# Mutating a minibinder against a Lachnellula oxidoreductase

The target is an oxidoreductase from Lachnellula, possibly a single domain of it.

Target sequence: MTDIKNSNDDPKTLRDDLLESFQVNVIGLVNTVSAFIGLVQQGTAKKVIAISSGMADTDMVNEVFLDIAAPYAISKAGVNMVMAKYNALYSKEGVLFMAICPGSVATSAQNPSTSDGLGALDSERLNDLGAKFASYAPNFKGPASPEESVGDIMRLVYKASLEKGDGGSFVSHLGTKRWF

Starting binder: DDEALVEAIGEALEELIEENDLDDDVVIIEGLFTDDRDRQRIAVFDNDDDELYVVDVDYDDDDADVRRRYYRA

Predicted starting complex, target first:
């Protein structure tokens, strides 16, 4: 993921990262929904989840001055808007669309929401960012397992409904606007 | 090109549902746990069995619509 600050020296790399992130995360989501919406409309669960990121929450970005992974964050804000638009289109047919941040999840080292973006920073920036994250999430205990994260997501989704106003929402795997 | 990709994704999902005798009580989760930003992961969660099935779409330099199918992630 390209840091926007670095783009002052290489605008083509930032442009390519922006376009690729948009292609995979936003256009990919639209293509996927197009492929399965008929299946969902015929089913009984009628729930579609898109994995988003707390990095797409402008309130969080402004609270911690999060200046890394901008192409990714921008694309995930696009995911949030896509889910809101599908809610507007399909809620009359009883289909629940939600954007959910899975929290910090322990996967491979290439996960863009992990410390890999942090590892590219010098020690001064790392200390400053670490202090901001510690203030934002003082109880953070490190990344969850994928199984823990899916469990949290499914418990949230099981309770969610259009009647409760969950359609088109963007929340954490715990149902809040606190992303860690 | 997008029409072909949409069709390939649909075929993979239909095949996954048929091969595993999944019913219509499933939840679709797009974007779950990809290790590679060139990969789009579509998960199908079967409420009856608490099982997760995945389809991956890889966006390679040569072919952005490469289809992949998984049973249990």
């Amino acid at each position: 993921m390209t840091d926007i600050k670095n783009s002052n020296d290489d605008p083509k790399t930032l442009r390519d990262d922006l376009l690729e992130s948009f292609q995979v995360n936003v256009i990919g989501l639209v293509n996927t929904v197009s492929a399965f919406i008929g299946l969902v409309q015929q089913g009984t669960a009628k729930k579609v989840i898109a994995i988003s990121s707390g990095m797409a929450d402008t309130d969080m970005v402004n609270e911690v001055f999060l200046d890394i992974a901008a192409p990714y964050a921008i694309s995930k804000a696009g995911v949030n808007m896509v889910m809101a638009k599908y809610n507007a289109l399909y809620s009359k047919e009883g289909v629940l669309f939600m954007a959910i941040c899975p929290g910090s999840v322990a996967t491979s080292a290439q996960n863009p929401s992990t410390s890999d973006g942090l590892g590219a920073l010098d020690s001064e920036r790392l200390n400053d960012l670490g202090a901001k994250f510690a203030s934002y999430a003082p109880n953070f205990k490190g990344p969850a397992s994928p199984e823990e994260s899916v469990g949290d997501i499914m418990r949230l989704v099981y309770k969610a409904s259009l009647e409760k106003g969950d359609g088109g929402s963007f929340v954490s795997h715990l149902g809040t606007k606190r992303w860690f | 090109d997008d029409e072909a990709l949409v069709e390939a994704i649909g075929e993979a999902l239909e095949e996954l549902i048929e091969e595993n005798d999944l019913d219509d009580d499933v939840v679709i989760i797009e974007g779950l746990f990809t290790d590679d930003r060139d990969r789009q992961r579509i998960a199908v969660f079967d409420n009856d069995d608490d099982e997760l099935y995945v389809v991956d779409v890889d966006y390679d330099d040569d072919d952005a619509d490469v289809r992949r199918r998984y049973y249990r992630a």

Nothing here was measured in a lab: every structure and every effect on binding is a computer prediction.

## Trial 1: I28->N/E30->I

Predicted binding by the I28->N/E30->I variant trailed far behind that of the parent, here the starting design. Both positions lay in the binder's first strand, whose backbone paired with target K47, I49 and I51. Binder I28 had also packed against target F36, and E30 against target L29 and T32. The variant could not be placed reliably. A polar asparagine probably suited F36 poorly, but either mutation could have been responsible.

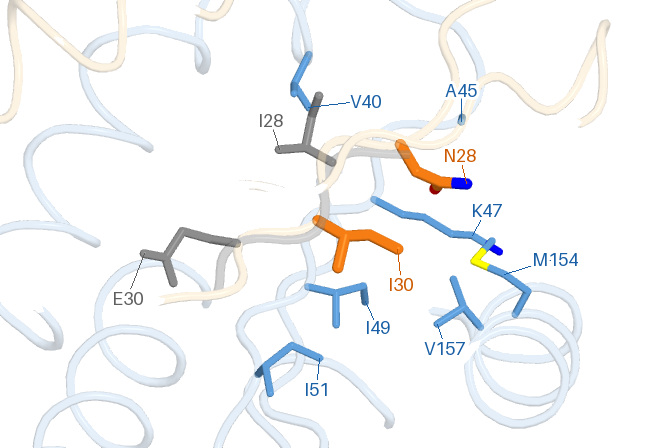
I28->N/E30->I overlaid on the parent's pose near target K47, I49 and I51, with old side chains gray, new ones orange and target residues blue. Dashes in these pictures mark polar contacts in a single prediction; some don't hold up in repeat predictions, and the text doesn't count them.

## Trial 2: D35->N/D38->R

Introducing D35->N/D38->R raised the binder's predicted affinity. In the second strand, binder D38 had sat near the like-charged target E20. Arginine packed against E20 and formed a salt bridge with it, plausibly turning repulsion into attraction. Loop residue N35 only grazed the target, though its neighbour T34 gained hydrogen bonds to target A109 and Q110. Both mutations were carried forward.

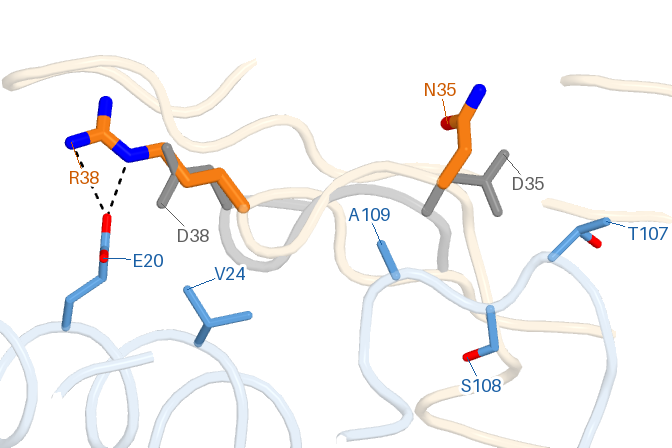
D35->N/D38->R with target E20, V24, T107 and A109.

## Trial 3: V26->R/E30->K/F45->W

When V26->R/E30->K/F45->W was introduced, the modelled complex was much weaker. In the parent, binder V26 had no stable contact, E30 lay against target L29 and T32, and F45 rested on target M154. With two added positive charges and a larger ring arriving together, and no trustworthy arrangement to inspect, the cause remained unclear.

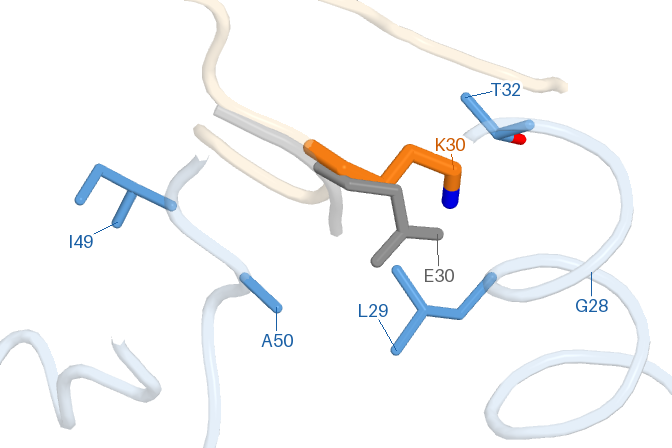
E30->K with target G28, L29, T32 and I49.

## Trial 4: F33->I/N47->L

Engineered into the parent, the F33->I/N47->L mutations tightened predicted binding. Binder loop residue N47 had only brushed target M154, whereas leucine packed on target Y158, and binder D50 gained a hydrogen bond to that tyrosine. A nonpolar side chain beside an aromatic ring may explain part of the gain.

In the first strand, F33 had lain against a patch including target P102, V105 and P146; the smaller isoleucine met target I51, T107 and S115 instead. Binder T34 lost its recently gained hydrogen bonds. This variant became the parent.

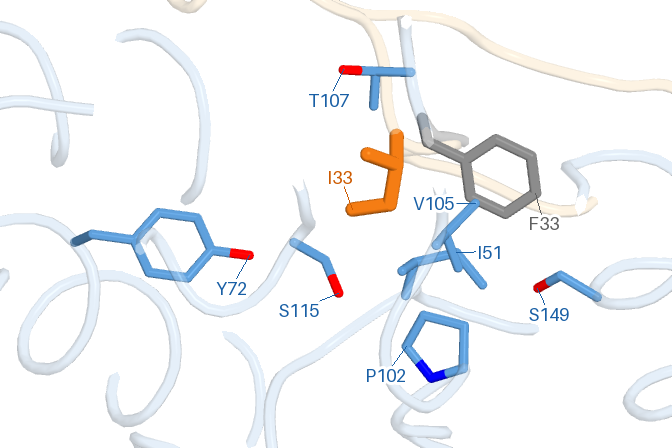
F33->I with target I51, P102, V105, T107 and S115.

## Trial 5: L13->S/I28->W/I29->E

With L13->S/I28->W/I29->E in the binder, predicted binding went down sharply. Serine gave up most of the packing that helix residue L13 had made on target F36. The binder also shifted: W28 left F36 for target I49, I51, V150 and I153, while E29 moved from packing on I49 and I51 to pairing with their backbone, its side chain against target L29 and T32. Uncovering F36 and putting a charge beside L29 were both plausible costs.

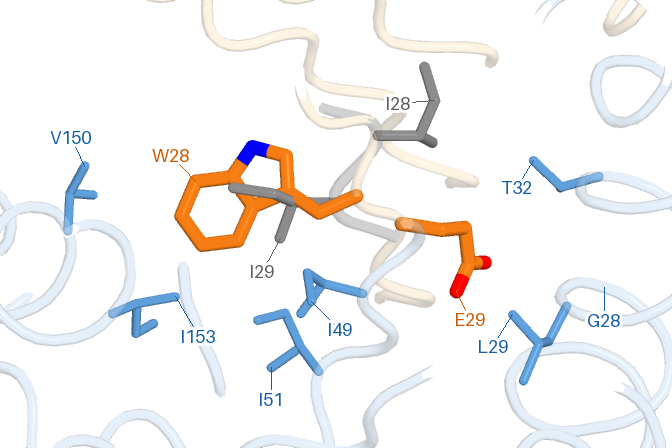
I28->W/I29->E with target L29, T32, I49, I51 and I153.

## Trial 6: V27->E/G31->I/R37->H

Computed binding by the V27->E/G31->I/R37->H variant fell far short of the parent's. Binder V27 had packed on target K47 and V157, G31 had lightly touched target I51 and K76, and R37 had formed salt bridges with target D17 and E20. Mostly neutral histidine would be a poor partner for those acids, and the other mutations added charge and bulk to the paired strand. No dependable structure emerged to distinguish these explanations.

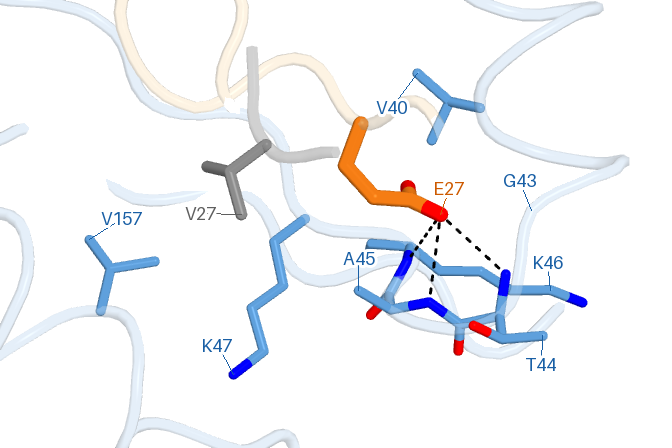
V27->E with target V40, K47 and V157.

## Trial 7: L13->I/L47->I/D50->L

Introducing L13->I/L47->I/D50->L greatly lowered predicted affinity. Both isoleucines kept the contacts of the leucines they replaced, position 13 with target F36 and position 47 with target Y158. In the third strand, however, leucine could not reproduce the hydrogen bond from binder D50 to Y158 and made no lasting contact. That loss was the most visible suspect, though it was not tested alone.

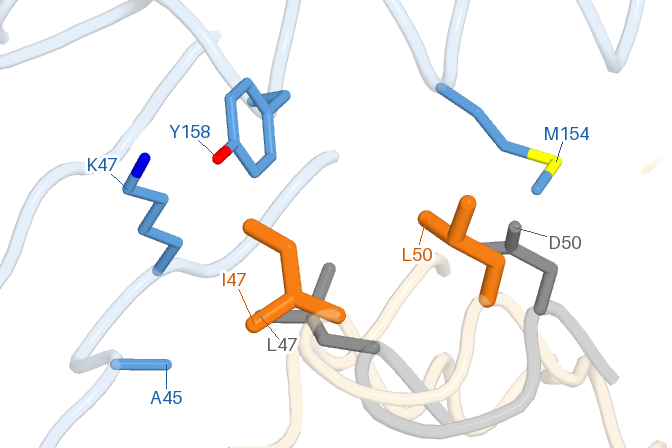
L47->I/D50->L with target K47, M154 and Y158.

## Trial 8: I9->K/I29->L/Y59->N

When I9->K/I29->L/Y59->N was introduced, the predicted complex was far weaker, and its geometry was uncertain. All three original side chains had packed on the target: I9 on A35, I29 on I49 and I51, and Y59 on Q23 and V24. Lysine brought charge to a nonpolar contact, asparagine removed a ring, and leucine favors strands less than isoleucine does. Any of these might have mattered.

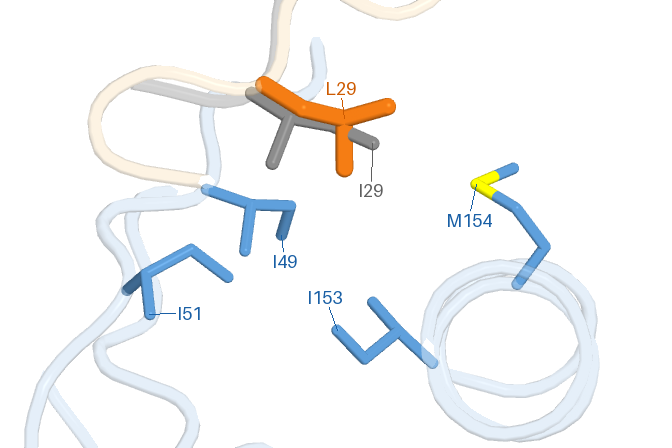
I29->L overlaid on the parent's pose beside target I49, I51, I153 and M154.

## Trial 9: I29->W/R39->P

Engineered into the parent, I29->W/R39->P loosened modelled binding severely, leaving no reliable placement. Tryptophan may have been too large for the space binder I29 filled against target I49 and I51. Binder R39 had hardly touched target V24, but proline lacks a backbone NH and could have disrupted the second strand. Glutamate, leucine and tryptophan at position 29 had now all accompanied large losses, always alongside other mutations.

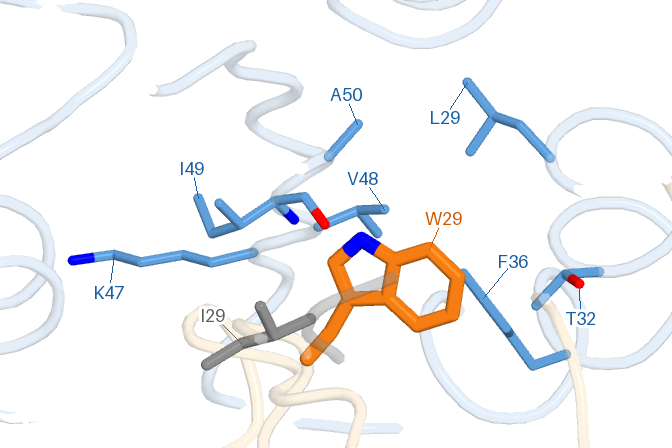
I29->W overlaid on the parent's pose near target L29, T32, F36 and I49.

## Trial 10: D2->P/Q40->Y

With D2->P/Q40->Y, predicted binding dropped steeply. Binder D2, at the start of the helix, had only skimmed target N31. Second-strand Q40 had lain against target G28 and hydrogen-bonded to its backbone and to target T32. A rigid tyrosine would struggle to match that small amide's fit, although the proline could not be cleared because the variant's structure was uncertain.

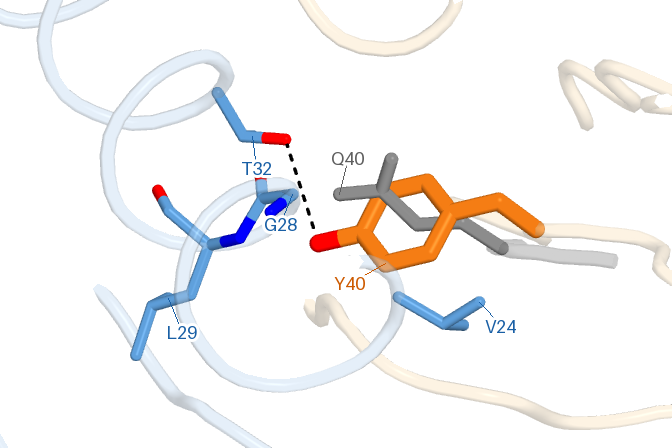
Q40->Y with target V24, G28, L29 and T32.

## Trial 11: D24->N/D25->F/F45->Y

Predicted binding by the D24->N/D25->F/F45->Y variant surpassed that of the parent. Binder D25 had scarcely reached target T44 and A45, whereas phenylalanine packed on target V40, a natural nonpolar partner. N24 hydrogen-bonded to target T44, with D23 now making the backbone pairing that D24 had supplied. Y45 kept the contact with target M154.

The binder also moved, its first strand slipping by one residue. Binder V27 now paired with target K47 and I49, and I29 with target I49 and I51, placing both nonpolar side chains against target F36. On the helix, D2 gained a hydrogen bond to target N31 and I9 packed on target T32. The benefit may have come from this whole rearrangement, and all three mutations were kept.

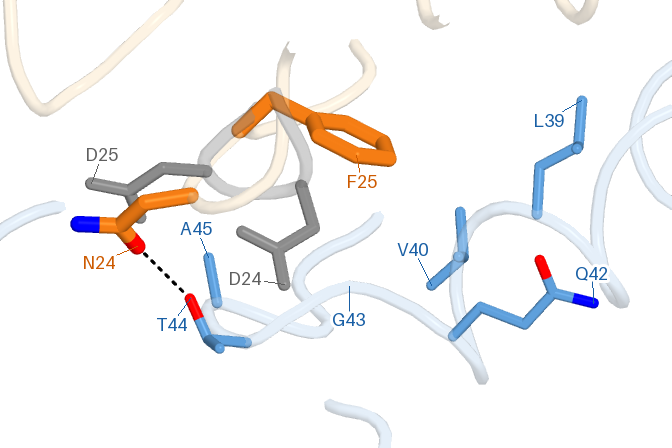
D24->N/D25->F with target V40, G43, T44 and A45.

## Trial 12: E14->D/I17->L

Introducing E14->D/I17->L left predicted affinity about the same. Both helix positions lay near target L39: leucine packed on it as isoleucine had, and aspartate touched it as lightly as glutamate had. These conservative swaps apparently preserved the local chemistry, and the parent was retained.

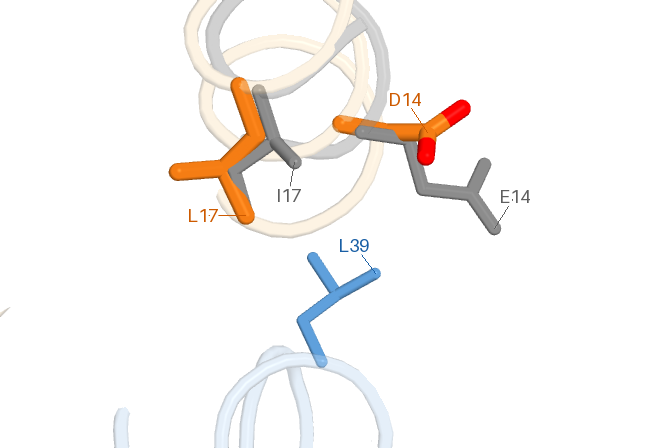
E14->D/I17->L with target L39.

## Trial 13: E14->I/D23->T/Y59->W

When E14->I/D23->T/Y59->W was introduced, the modelled complex was about as tight as before. Binder I14 packed on target L39 and W59 on target Q23, where the old residues had made only glancing contact. T23 kept the backbone hydrogen bonds to target T44 but lost aspartate's side-chain bond and packing. Gains and losses may have cancelled, or all may have been small. The parent stayed.

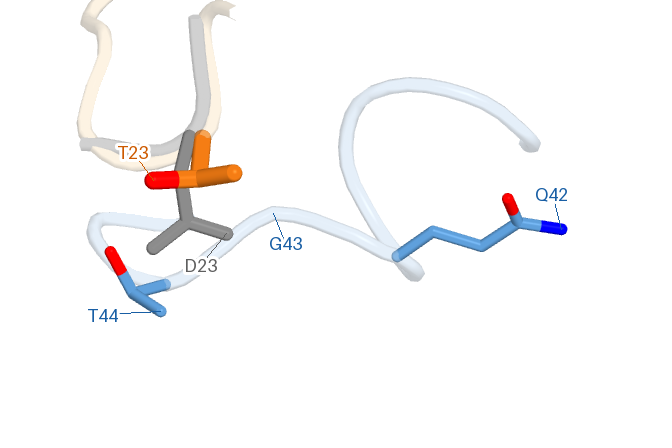
D23->T with target Q42, G43 and T44.

## Trial 14: G10->N/E30->K

Engineered into the parent, G10->N/E30->K roughly preserved predicted binding and was not carried forward. Where helix residue G10 had made little contact, asparagine packed on target A35 and hydrogen-bonded to its backbone. Binder K30 lay on target I51, as E30 had. Lysine here had been part of a large loss in trial 3, but its partner mutations differed then, and the strand had since slipped away from its old contacts.

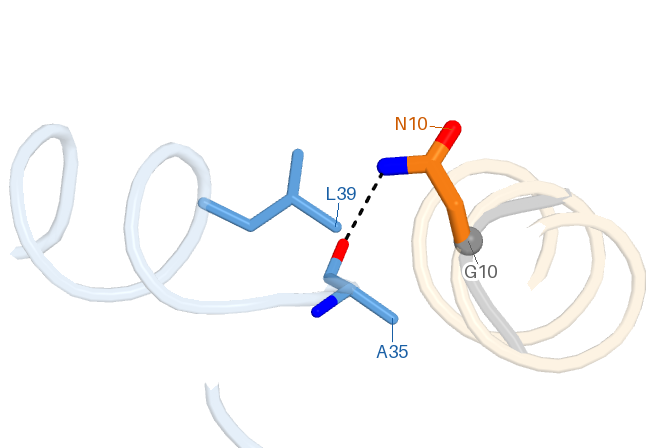
G10->N with target A35 and L39.

## Trial 15: E14->F/D23->G

With E14->F/D23->G, predicted binding went down. Binder F14 packed on target L39, while G23 kept only the backbone bonds to target T44. Trial 13 had shown similar contact changes without a penalty, so glycine's flexibility or phenylalanine's bulk may have been the difference. The binder's helix also lost the contacts of D2 with target N31 and of I9 with target T32.

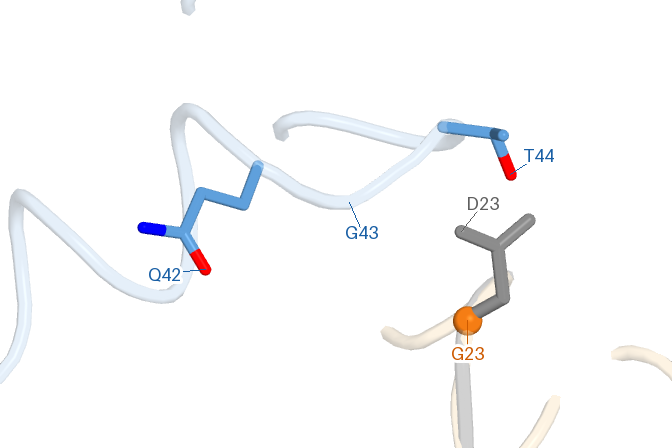
D23->G with target Q42, G43 and T44.

## Trial 16: N24->T/R38->I

Computed binding by the N24->T/R38->I variant trailed that of the parent. Binder T24 kept a hydrogen bond to target T44 and added packing on target A45. Isoleucine, however, lost arginine's salt bridge to target E20 and its packing on target E20, Q23 and V24. Together with trial 2, this suggested that position 38 benefits from a long, positive side chain. The same helix contacts were lost as in trial 15.

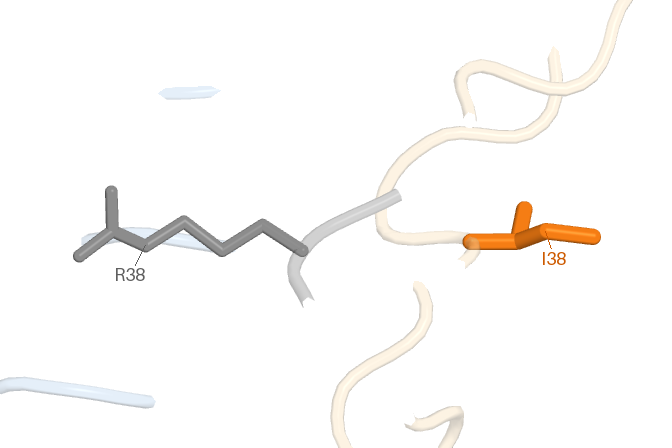
R38->I with the parent overlaid on the variant's pose, and no target residue near enough to be drawn.

## Trial 17: V27->F/L32->A/Q40->M

Introducing V27->F/L32->A/Q40->M lowered predicted affinity. Binder F27 kept valine's strand pairing and reached beyond target F36 to L39 and V40, while position 32 stayed marginal. M40 packed on target G28 and L29 but lost glutamine's hydrogen bonds to target T32 and the V24 backbone. Once more, the helix lost its D2 contacts and the packing of I9 on target T32. Added nonpolar contact apparently did not offset these losses.

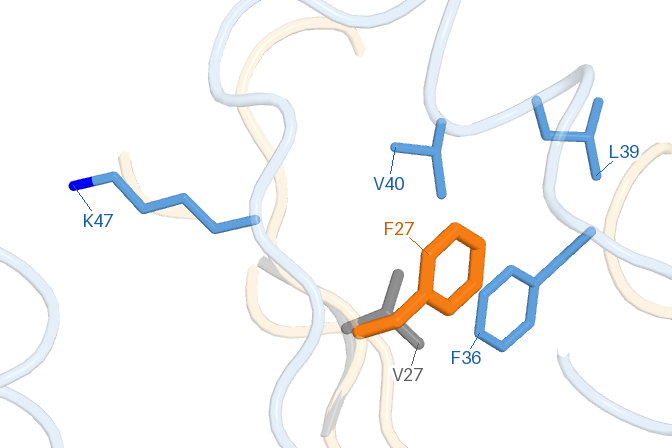
V27->F with target F36, L39, V40 and K47.

## The best design

The best design was the trial 11 variant, carrying D24->N/D25->F/F33->I/D35->N/D38->R/F45->Y/N47->L. It was predicted to bind far better than the starting design, and its interface was modelled with confidence.

Final binder: DDEALVEAIGEALEELIEENDLDNFVVIIEGLITNDRRRQRIAVYDLDDDELYVVDVDYDDDDADVRRRYYRA

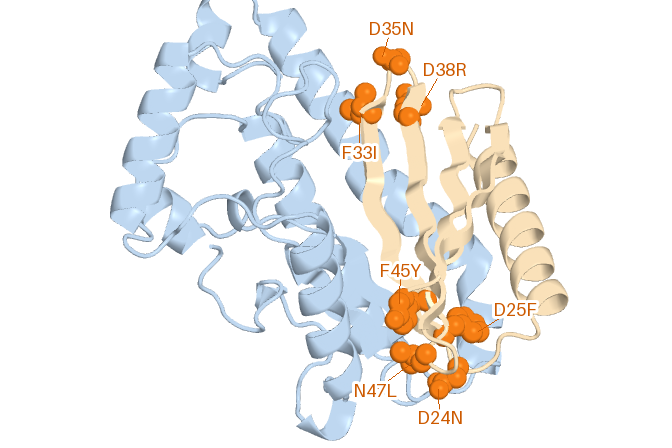
The final complex, with the target pale blue, the binder pale orange and side chains that differ from the start as orange spheres.

## What this target wants from a binder

The predictions favor a binder strand paired with target K47, I49 and I51, with branched nonpolar residues at binder positions 26 to 29. Binder V27 and I29, with helix residue L13, cover target F36, while V26 and I28 face the other way, toward target M154, V157, I49 and I51. Further nonpolar packing comes from binder V6 and I9 on target A35, I17 on target L39, F25 on target V40, Y45 on target M154 and L47 on target Y158.

Around this core, the predictions favor matched polar partners: binder R38 for target E20, Q40 for target T32, D50 for target Y158, D2 for target N31, and D23 and N24 for target T44. Positions 10, 14 and 30 tolerated some change in the final pose, and added contact near them brought no clear gain.

The predictions argue against an acid facing target E20, charged or small polar residues at the nonpolar contacts, glycine at binder position 23, proline within a strand, and trading the polar partners at 38, 40 or 50 for hydrophobic bulk. Because every trial combined mutations, each of these preferences remains an inference.